Side-chain swaps in a minibinder against a YokE-like PH domain protein

The target is a YokE-like PH domain-containing protein from Streptomycetaceae.

Target sequence: MVEPEYDAAGVGIGRMLRSLTRAGHVLVRNGELVLMTSYGSEIDSAPVEDVRISGYGLRDRTVATLRGRSYWLRIGLGHREGLLSALRTARAKSAAERGVLGT

Starting binder sequence: HLSKKEREEIVYQIKLPMLKLYREAVNDFVAGKISAEEFVRRAGFLFGIHDAIDEKYGVPPEPPGPPDDPEEAEEEEDFDRAFARAERELQ

Backbone model:
């Protein structure tokens, strides 16, 4: 059974000077971070190894960079910590599944 | 008591200087006048204000994908390139 390791709803997602949704989703599942609109349309996705999360800026603002495309996330402080934790777990799972740890 | 047209004009007048500040932040970072940390802080602050204005005045979200305005699309691409460089420097 495959369930997302992380699913935050009600997330504002935007680019530079454009709001793309006020109530979107940020998912971590199947080794990917996925950004979705409120109506379930995918905005972007990338393998968790290609995602960076930055906490610079305002307290409740986060930047998610997916393969060089930067998105502003309106996500609460506790949710940011949960997202970072989910990304660390997903990266570790991905590495283990690829056999990076060796014999 | 503001009409819809008056609200839209106010939003436009606020967003013009914000675009200029985004351009300045990108240019200052590319020119080496500000650090990668400072660039990211400025960009995040400007987005925070922009997002709050959109919410306050009920500006509808835009569809995913590049902006219709070619100048705005170019600014997003410039920002993405600058931000990718900043992230590399912050590692």
């Amino acid at each position: 059974m495959v369930e997302p390791e992380y699913d935050a709803a009600g997330v504002g997602i935007g680019r530079m000077l454009r709001s793309l949704t006020r109530a979107g989703h940020v998912l971590v599942r199947n080794g990917e971070l996925v950004l979705m609109t409120s109506y379930g349309s995918e905005i972007d996705s990338a393998p968790v190894e290609d995602v960076r999360i930055s906490g610079y800026g305002l307290r409740d603002r986060t930047v998610a960079t997916l393969r060089g495309r930067s998105y502003w996330l309106r996500i609460g402080l506790g949710h940011r910590e949960g997202l970072l934790s989910a990304l660390r777990t997903a990266r570790a799972k991905s590495a283990a599944e690829r056999g990076v740890l060796g014999t | 008591h503001l009409s819809k047209k008056e609200r839209e004009e106010i939003v436009y007048q606020i967003k013009l200087p914000m675009l200029k500040l985004y351009r300045e932040a990108v240019n200052d970072f590319v020119a080496g006048k500000i650090s990668a940390e400072e660039f990211v802080r400025r960009a995040g602050f400007l987005f925070g204000i922009h997002d709050a204005i959109d919410e306050k005045y009920g500006v509808p979200p835009e569809p995913p994908g590049p902006p219709d305005d070619p100048e705005e699309a170019e600014e997003e691409e410039d920002f993405d390139r600058a931000f990718a460089r900043a992230e590399r420097e912050l590692q």

All structures and binding effects described here are computed estimates that only experiments could confirm.

1. The first mutant changes the binder's Pro60 to Gln, Asp80 to Asn and Phe83 to Thr, and is a far poorer predicted binder than the starting design, which remains the incumbent. In the binder's third helix, Asp80 forms a salt bridge with target Arg15 and a hydrogen bond to the backbone of Ser70, while Phe83 rests on target Val63. The mutant cannot be placed reliably on the target. Losing both a charge and an aromatic ring may be responsible, although no swap is tested separately.

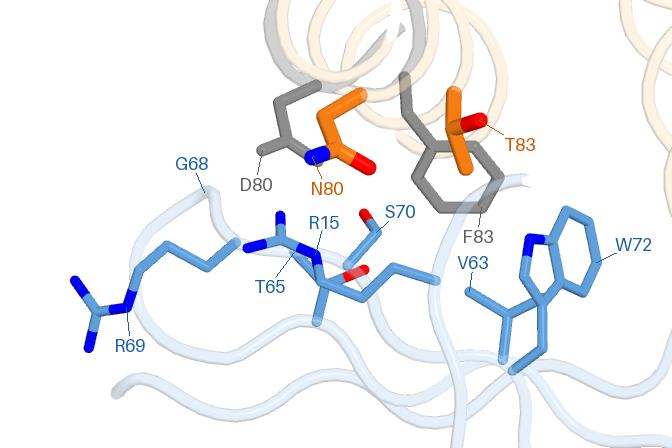
Asp80 to Asn and Phe83 to Thr, with old side chains in gray, new ones in orange, and target residues including Arg15, Val63 and Ser70 in blue. Dashes in these pictures mark polar contacts in a single prediction; the text counts only contacts that most of the models share.

2. Swapping Val40 to Thr, Arg41 to Leu and Glu62 to His gives a comparable predicted binder, and the incumbent stays. In the binder's loop, His62 loses the glutamate's salbridge with target Arg18 but still lies against that residue and keeps the backbone hydrogen bond with Ser19. Leu41 gains contact with target Gly57. Either the salt bridge matters little or the other swaps offset its loss.

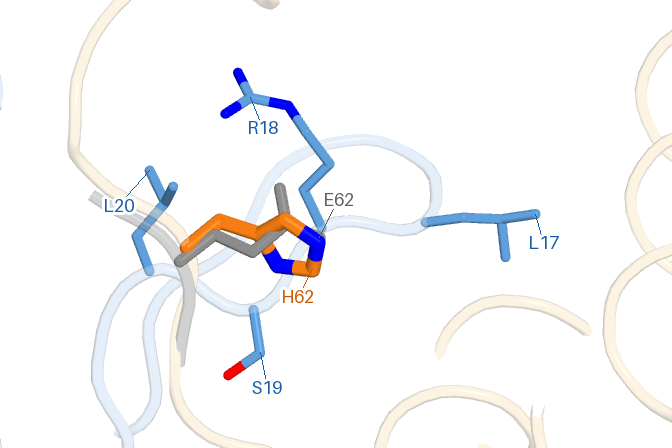
Glu62 to His beside target Leu17, Arg18, Ser19 and Leu20.

3. Phe83 to Trp alone yields a better predicted binder, which becomes the incumbent. The tryptophan keeps the phenylalanine's contact with target Val63 and also reaches Ser70. Its larger ring probably covers more of the target's strand surface.

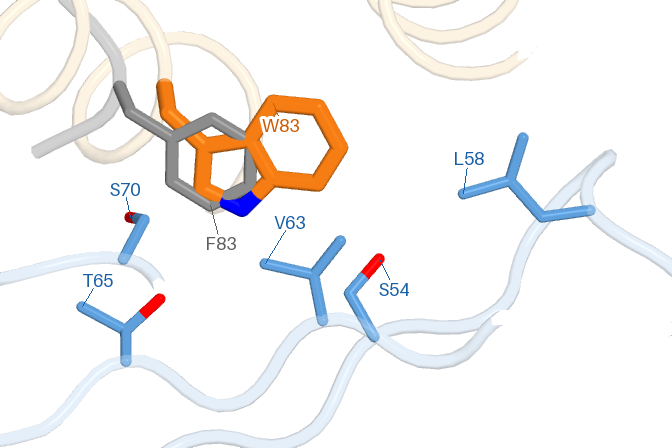
Phe83 to Trp with target Ser54, Val63, Thr65 and Ser70.

4. With Met18 to Leu, Phe47 to Ala and Gly65 to Glu, the mutant is a poorer predicted binder and is set aside. Leu18 only grazes target Leu17, against which the methionine sits, and Ala47 keeps the phenylalanine's contact with target Trp72 but not Val63. Glu65 preserves the backbone hydrogen bond to target Arg18. Among other shifts, binder Lys15 loses its hydrogen bond to Leu17, so a looser hold on that target loop may contribute, but the swaps cannot be judged individually.

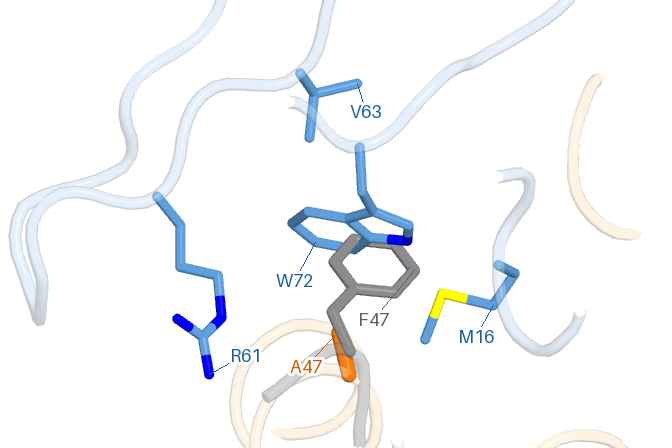
Phe47 to Ala with target Met16, Arg61, Val63 and Trp72.

5. Leu19 to Tyr, Asp51 to Ala and Glu87 to Lys together make a far poorer predicted binder, and none is kept. Tyr19 meets target Leu17 as the leucine does. Ala51, however, gives up the aspartate's salt bridges with target Arg61 and Arg74, and Lys87 loses the glutamate's contact with target Arg52 and hydrogen bond to Thr65. Removing acids and adding a positive charge probably suits this arginine-rich surface badly.

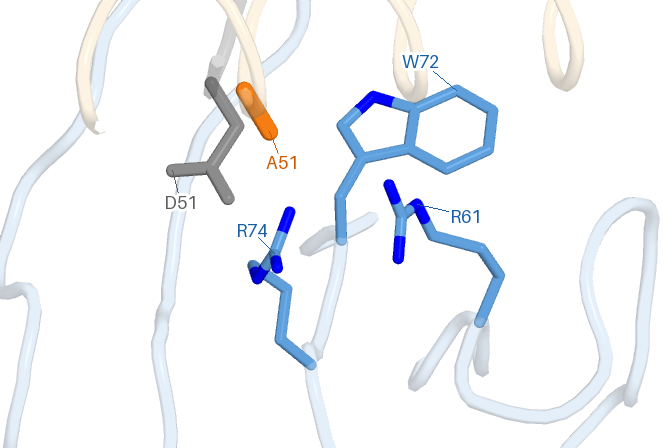
Asp51 to Ala beside target Arg61, Trp72 and Arg74.

6. The mutant carrying Phe47 to Tyr, Pro64 to Arg and Phe79 to Lys is a much poorer predicted binder and is discarded. In the incumbent, Phe47 lies against target Val63 and Trp72, Pro64 against Ile43, and Phe79 against Met16. No dependable model of the new complex emerges, so its contacts are unknown. Each swap puts a polar or charged group where the partner is hydrophobic, which is a plausible cause.

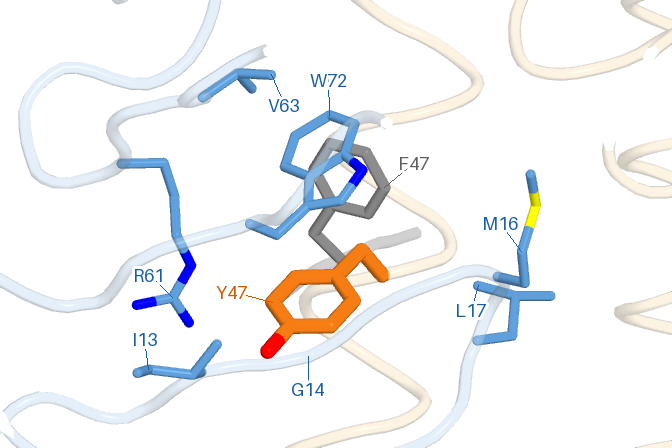
Phe47 to Tyr among target residues including Met16, Arg61, Val63 and Trp72.

7. Changing Tyr22 to Met produces a better predicted binder and a new incumbent. This residue in the binder's first helix stays against target Met16, but gives up the tyrosine's hydrogen bond to that residue's backbone and its contact with Leu17. Elsewhere, binder Asp51 settles against target Arg61, and binder Asp54 gains a salt bridge with Arg74. The flexible methionine may let the neighboring helix seat better, since its own contacts do not explain the gain.

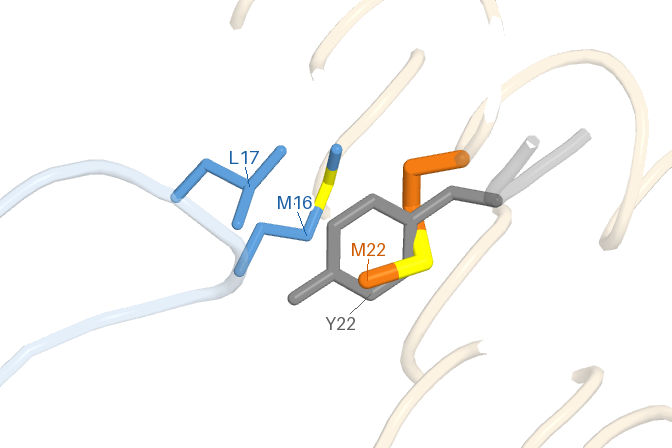
Tyr22 to Met beside target Met16 and Leu17.

8. Combining Met18 to Phe, Pro61 to Val and Phe79 to Gln gives a far poorer predicted binder, so the incumbent stands. Phe18 loses the methionine's contact with target Leu17, while Val61 rests on target Thr21. Gln79 touches both Met16 and Leu17 of the target, but offers them a polar amide in place of an aromatic ring. Poorer hydrophobic cover for this target loop is a likely contributor.

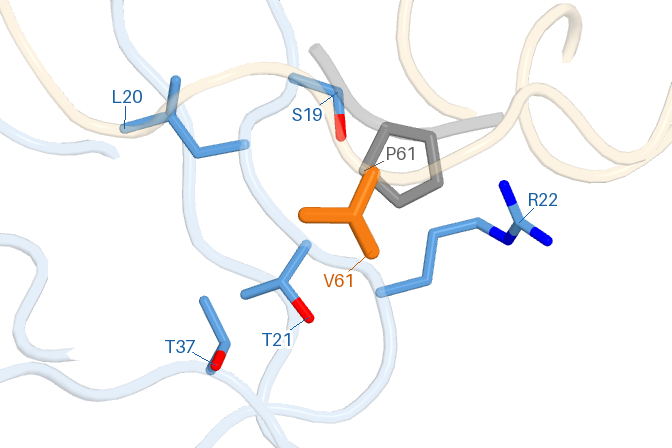
Pro61 to Val with target Ser19, Leu20, Thr21 and Arg22.

9. Asp54 to Leu, in the binder's second helix, makes neither a better nor a poorer predicted binder and is not adopted here. The salt bridge with target Arg74 disappears, and the leucine merely brushes Ser19 and Arg22. That bridge appears to add little, as is common for charge pairs that compete with water.

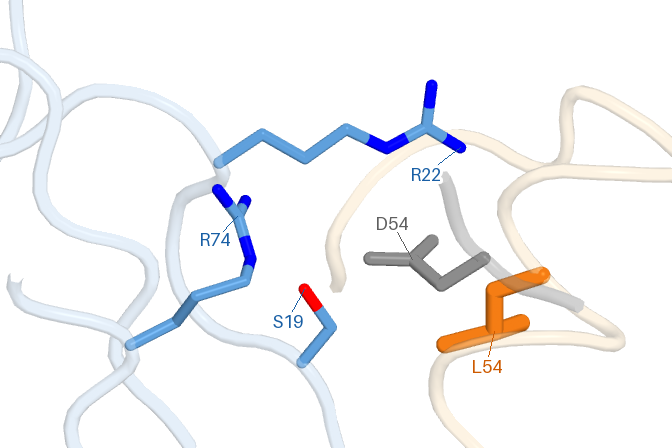
Asp54 to Leu with target Ser19, Arg22 and Arg74.

10. The single swap Phe79 to Ile results in a poorer predicted binder, and the phenylalanine is retained. Both side chains touch target Met16, but in the mutant binder Asp51 no longer nestles against Arg61 and Arg74, and binder Asp54 loses its salt bridge. Hydrophobicity alone seems insufficient here; the broad, flat ring may help set the binder's position on the target.

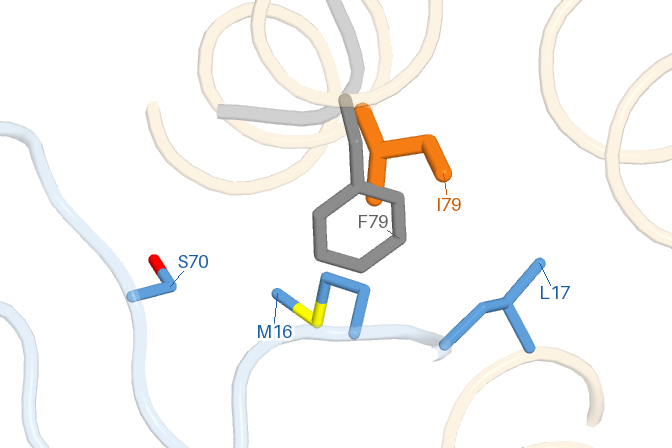
Phe79 to Ile beside target Met16, Leu17 and Ser70.

11. A mutant with Leu46 to Phe, Pro64 to Glu and Glu87 to Leu is a far poorer predicted binder and goes no further. Position 46 stays at the fringe of target Leu17. Glu64 gains a hydrogen bond to target Ser41 but brings a charge beside hydrophobic Ile43. Leu87 still touches target Arg52 and Ser54, without the glutamate's salt bridge and hydrogen bond to them. Either chemical mismatch could contribute to the decline.

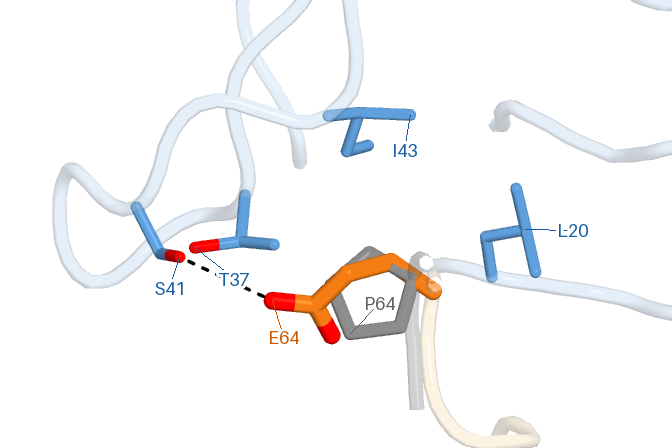
Pro64 to Glu with target Leu20, Thr37, Ser41 and Ile43.

12. Gly58 to Asp, in the binder's loop, gives a roughly equivalent predicted binder, leaving the incumbent in place. The aspartate forms a salt bridge with target Arg22, which the glycine hardly reaches. Meanwhile binder Met18 slips off target Leu17, and binder Asp54 and Glu87 lose their bonds to Arg74 and Ser54, respectively. The gain and losses may cancel.

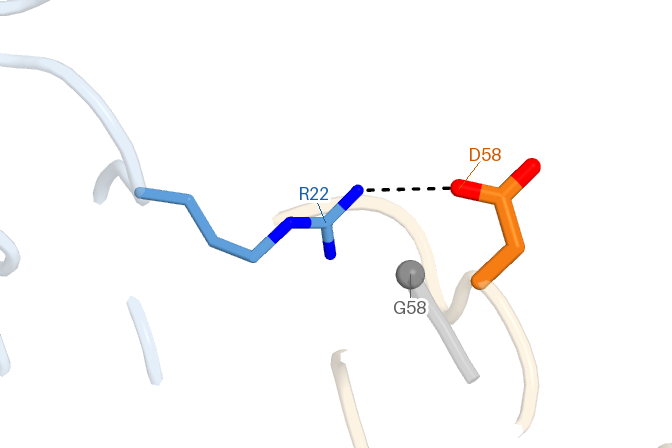
Gly58 to Asp beside target Arg22.

13. Asp54 to Gln, Glu62 to Arg and Asp80 to Gly add up to a much poorer predicted binder, which is rejected. Gln54 loses the bridge to target Arg74, a loss tolerated in mutant 9. Arg62 keeps the backbone bond with target Ser19 but sets a like charge against Arg18. Gly80 forfeits the bonds to target Arg15 and Ser70, and binder Glu76 also releases Arg15, although Glu77 picks it up. The missing Asp80 is a reasonable suspect, especially as glycine tends to destabilize helices.

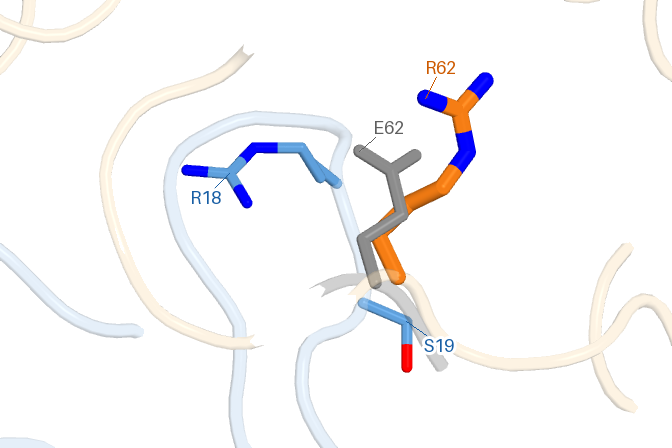
Glu62 to Arg beside target Arg18 and Ser19.

14. With Phe47 to Ala, Asp54 to Leu and Glu75 to Leu, the mutant is a better predicted binder and takes over as incumbent. Leu75 presses against target Met16, which the glutamate scarcely meets. Ala47 leaves Met16 but still touches target Trp72, and binder Ala43, Phe79 and Trp83 now close in on that ring. Leu54 again lacks the Arg74 bridge. Because that swap is neutral alone, the benefit plausibly comes from new cover for Met16, room freed around Trp72, or both.

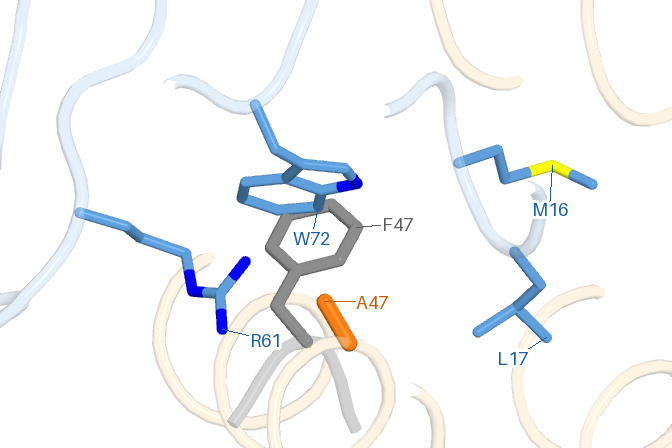
Phe47 to Ala with target Met16, Leu17, Arg61 and Trp72.

15. Swapping Leu46 to Phe, Ala47 to Leu and Pro66 to Ile makes a far poorer predicted binder, and the incumbent holds. Leu47 reaches target Met16 as well as Trp72, while positions 46 and 66 lose their faint contacts with target Leu17 and Arg18. Binder Lys15 and Met22 both part from Leu17. Added bulk in the second helix may push the first away from this target loop, though losing the rigid proline could also matter.

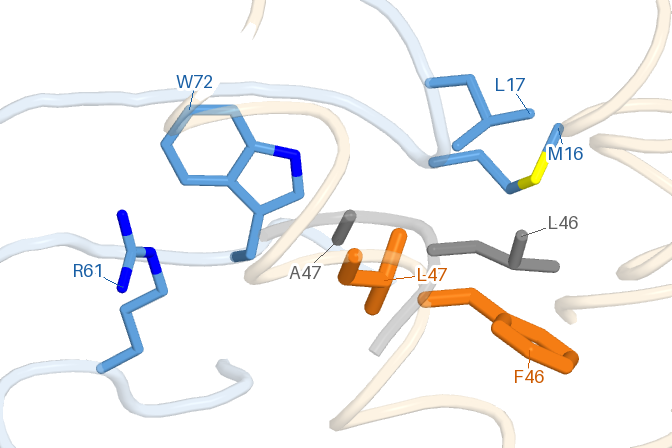
Ala47 to Leu and Leu46 to Phe with target Met16, Leu17, Arg61 and Trp72.

16. Pro61 to Tyr gives a poorer predicted binder and is not kept. The proline lies on target Leu20 and Thr21; the tyrosine extends to Ser19 and Arg22 as well and hydrogen bonds to the latter. Binder Val59, however, loses its backbone hydrogen bond to Arg22. The added contacts apparently fail to repay that loss, or the loss of a proline that may shape the loop.

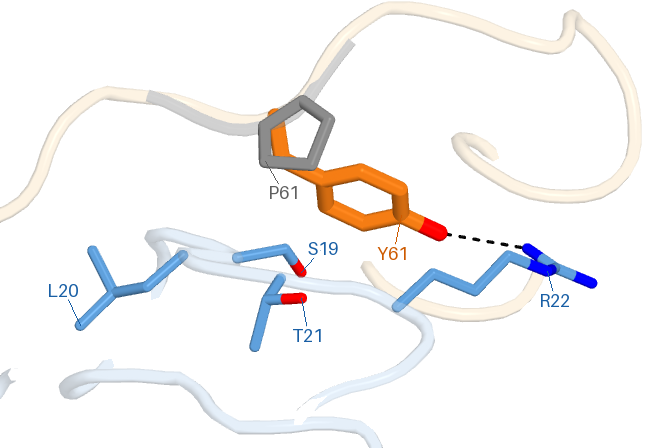
Pro61 to Tyr with target Ser19, Leu20, Thr21 and Arg22.

The best design overall is mutant 14, a far better predicted binder than the start, with a confidently modelled interface. It carries Tyr22 to Met, Phe47 to Ala, Asp54 to Leu, Glu75 to Leu and Phe83 to Trp.

Final binder sequence: HLSKKEREEIVYQIKLPMLKLMREAVNDFVAGKISAEEFVRRAGFLAGIHDAILEKYGVPPEPPGPPDDPEEAELEEDFDRAWARAERELQ

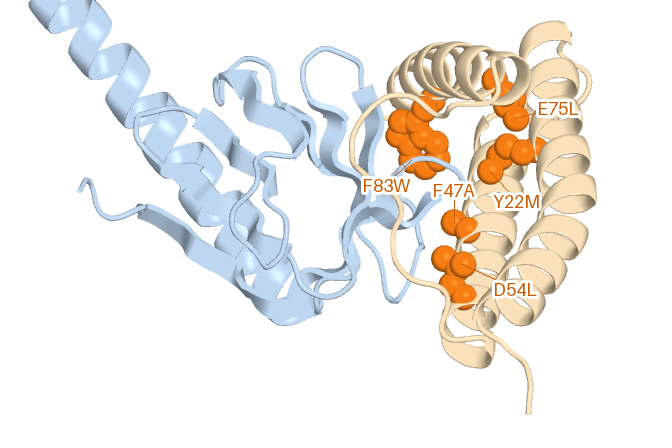
The whole final complex, with the target in pale blue, the binder in pale orange and side chains that differ from the start as orange spheres.

The predictions favor a binder that surrounds target Met16, Leu17, Val63 and Trp72 with nonpolar side chains. Binder Met18, Leu19, Met22, Leu75 and Phe79 cover the two loop residues, while Ala43, Ala47 and Trp83 meet the strands. Single swaps provide the firmest evidence, favoring Trp over Phe at 83, Met over Tyr at 22, and Phe over Ile at 79. Alanine at 47 appears in both a better and a poorer mutant, so its value may depend on its companions.

Around this patch, the predictions favor acids at binder positions 51, 76 and 80, facing target Arg61, Arg15 and Arg18, and a glutamate at 87 near target Ser54, although this rests on contacts and combined swaps. Salt bridges from binder positions 54, 58 and 62 appear optional. The binder's loop is best left with its backbone hydrogen bonds to target Arg18, Ser19 and Arg22, and with proline at 61 and probably 64. The changes to avoid, on these predictions, are polar or charged groups against the hydrophobic patches, removal of the acids at 51, 80 and 87, and bulk that adds contacts while disturbing the hold on target Leu17 or Arg22.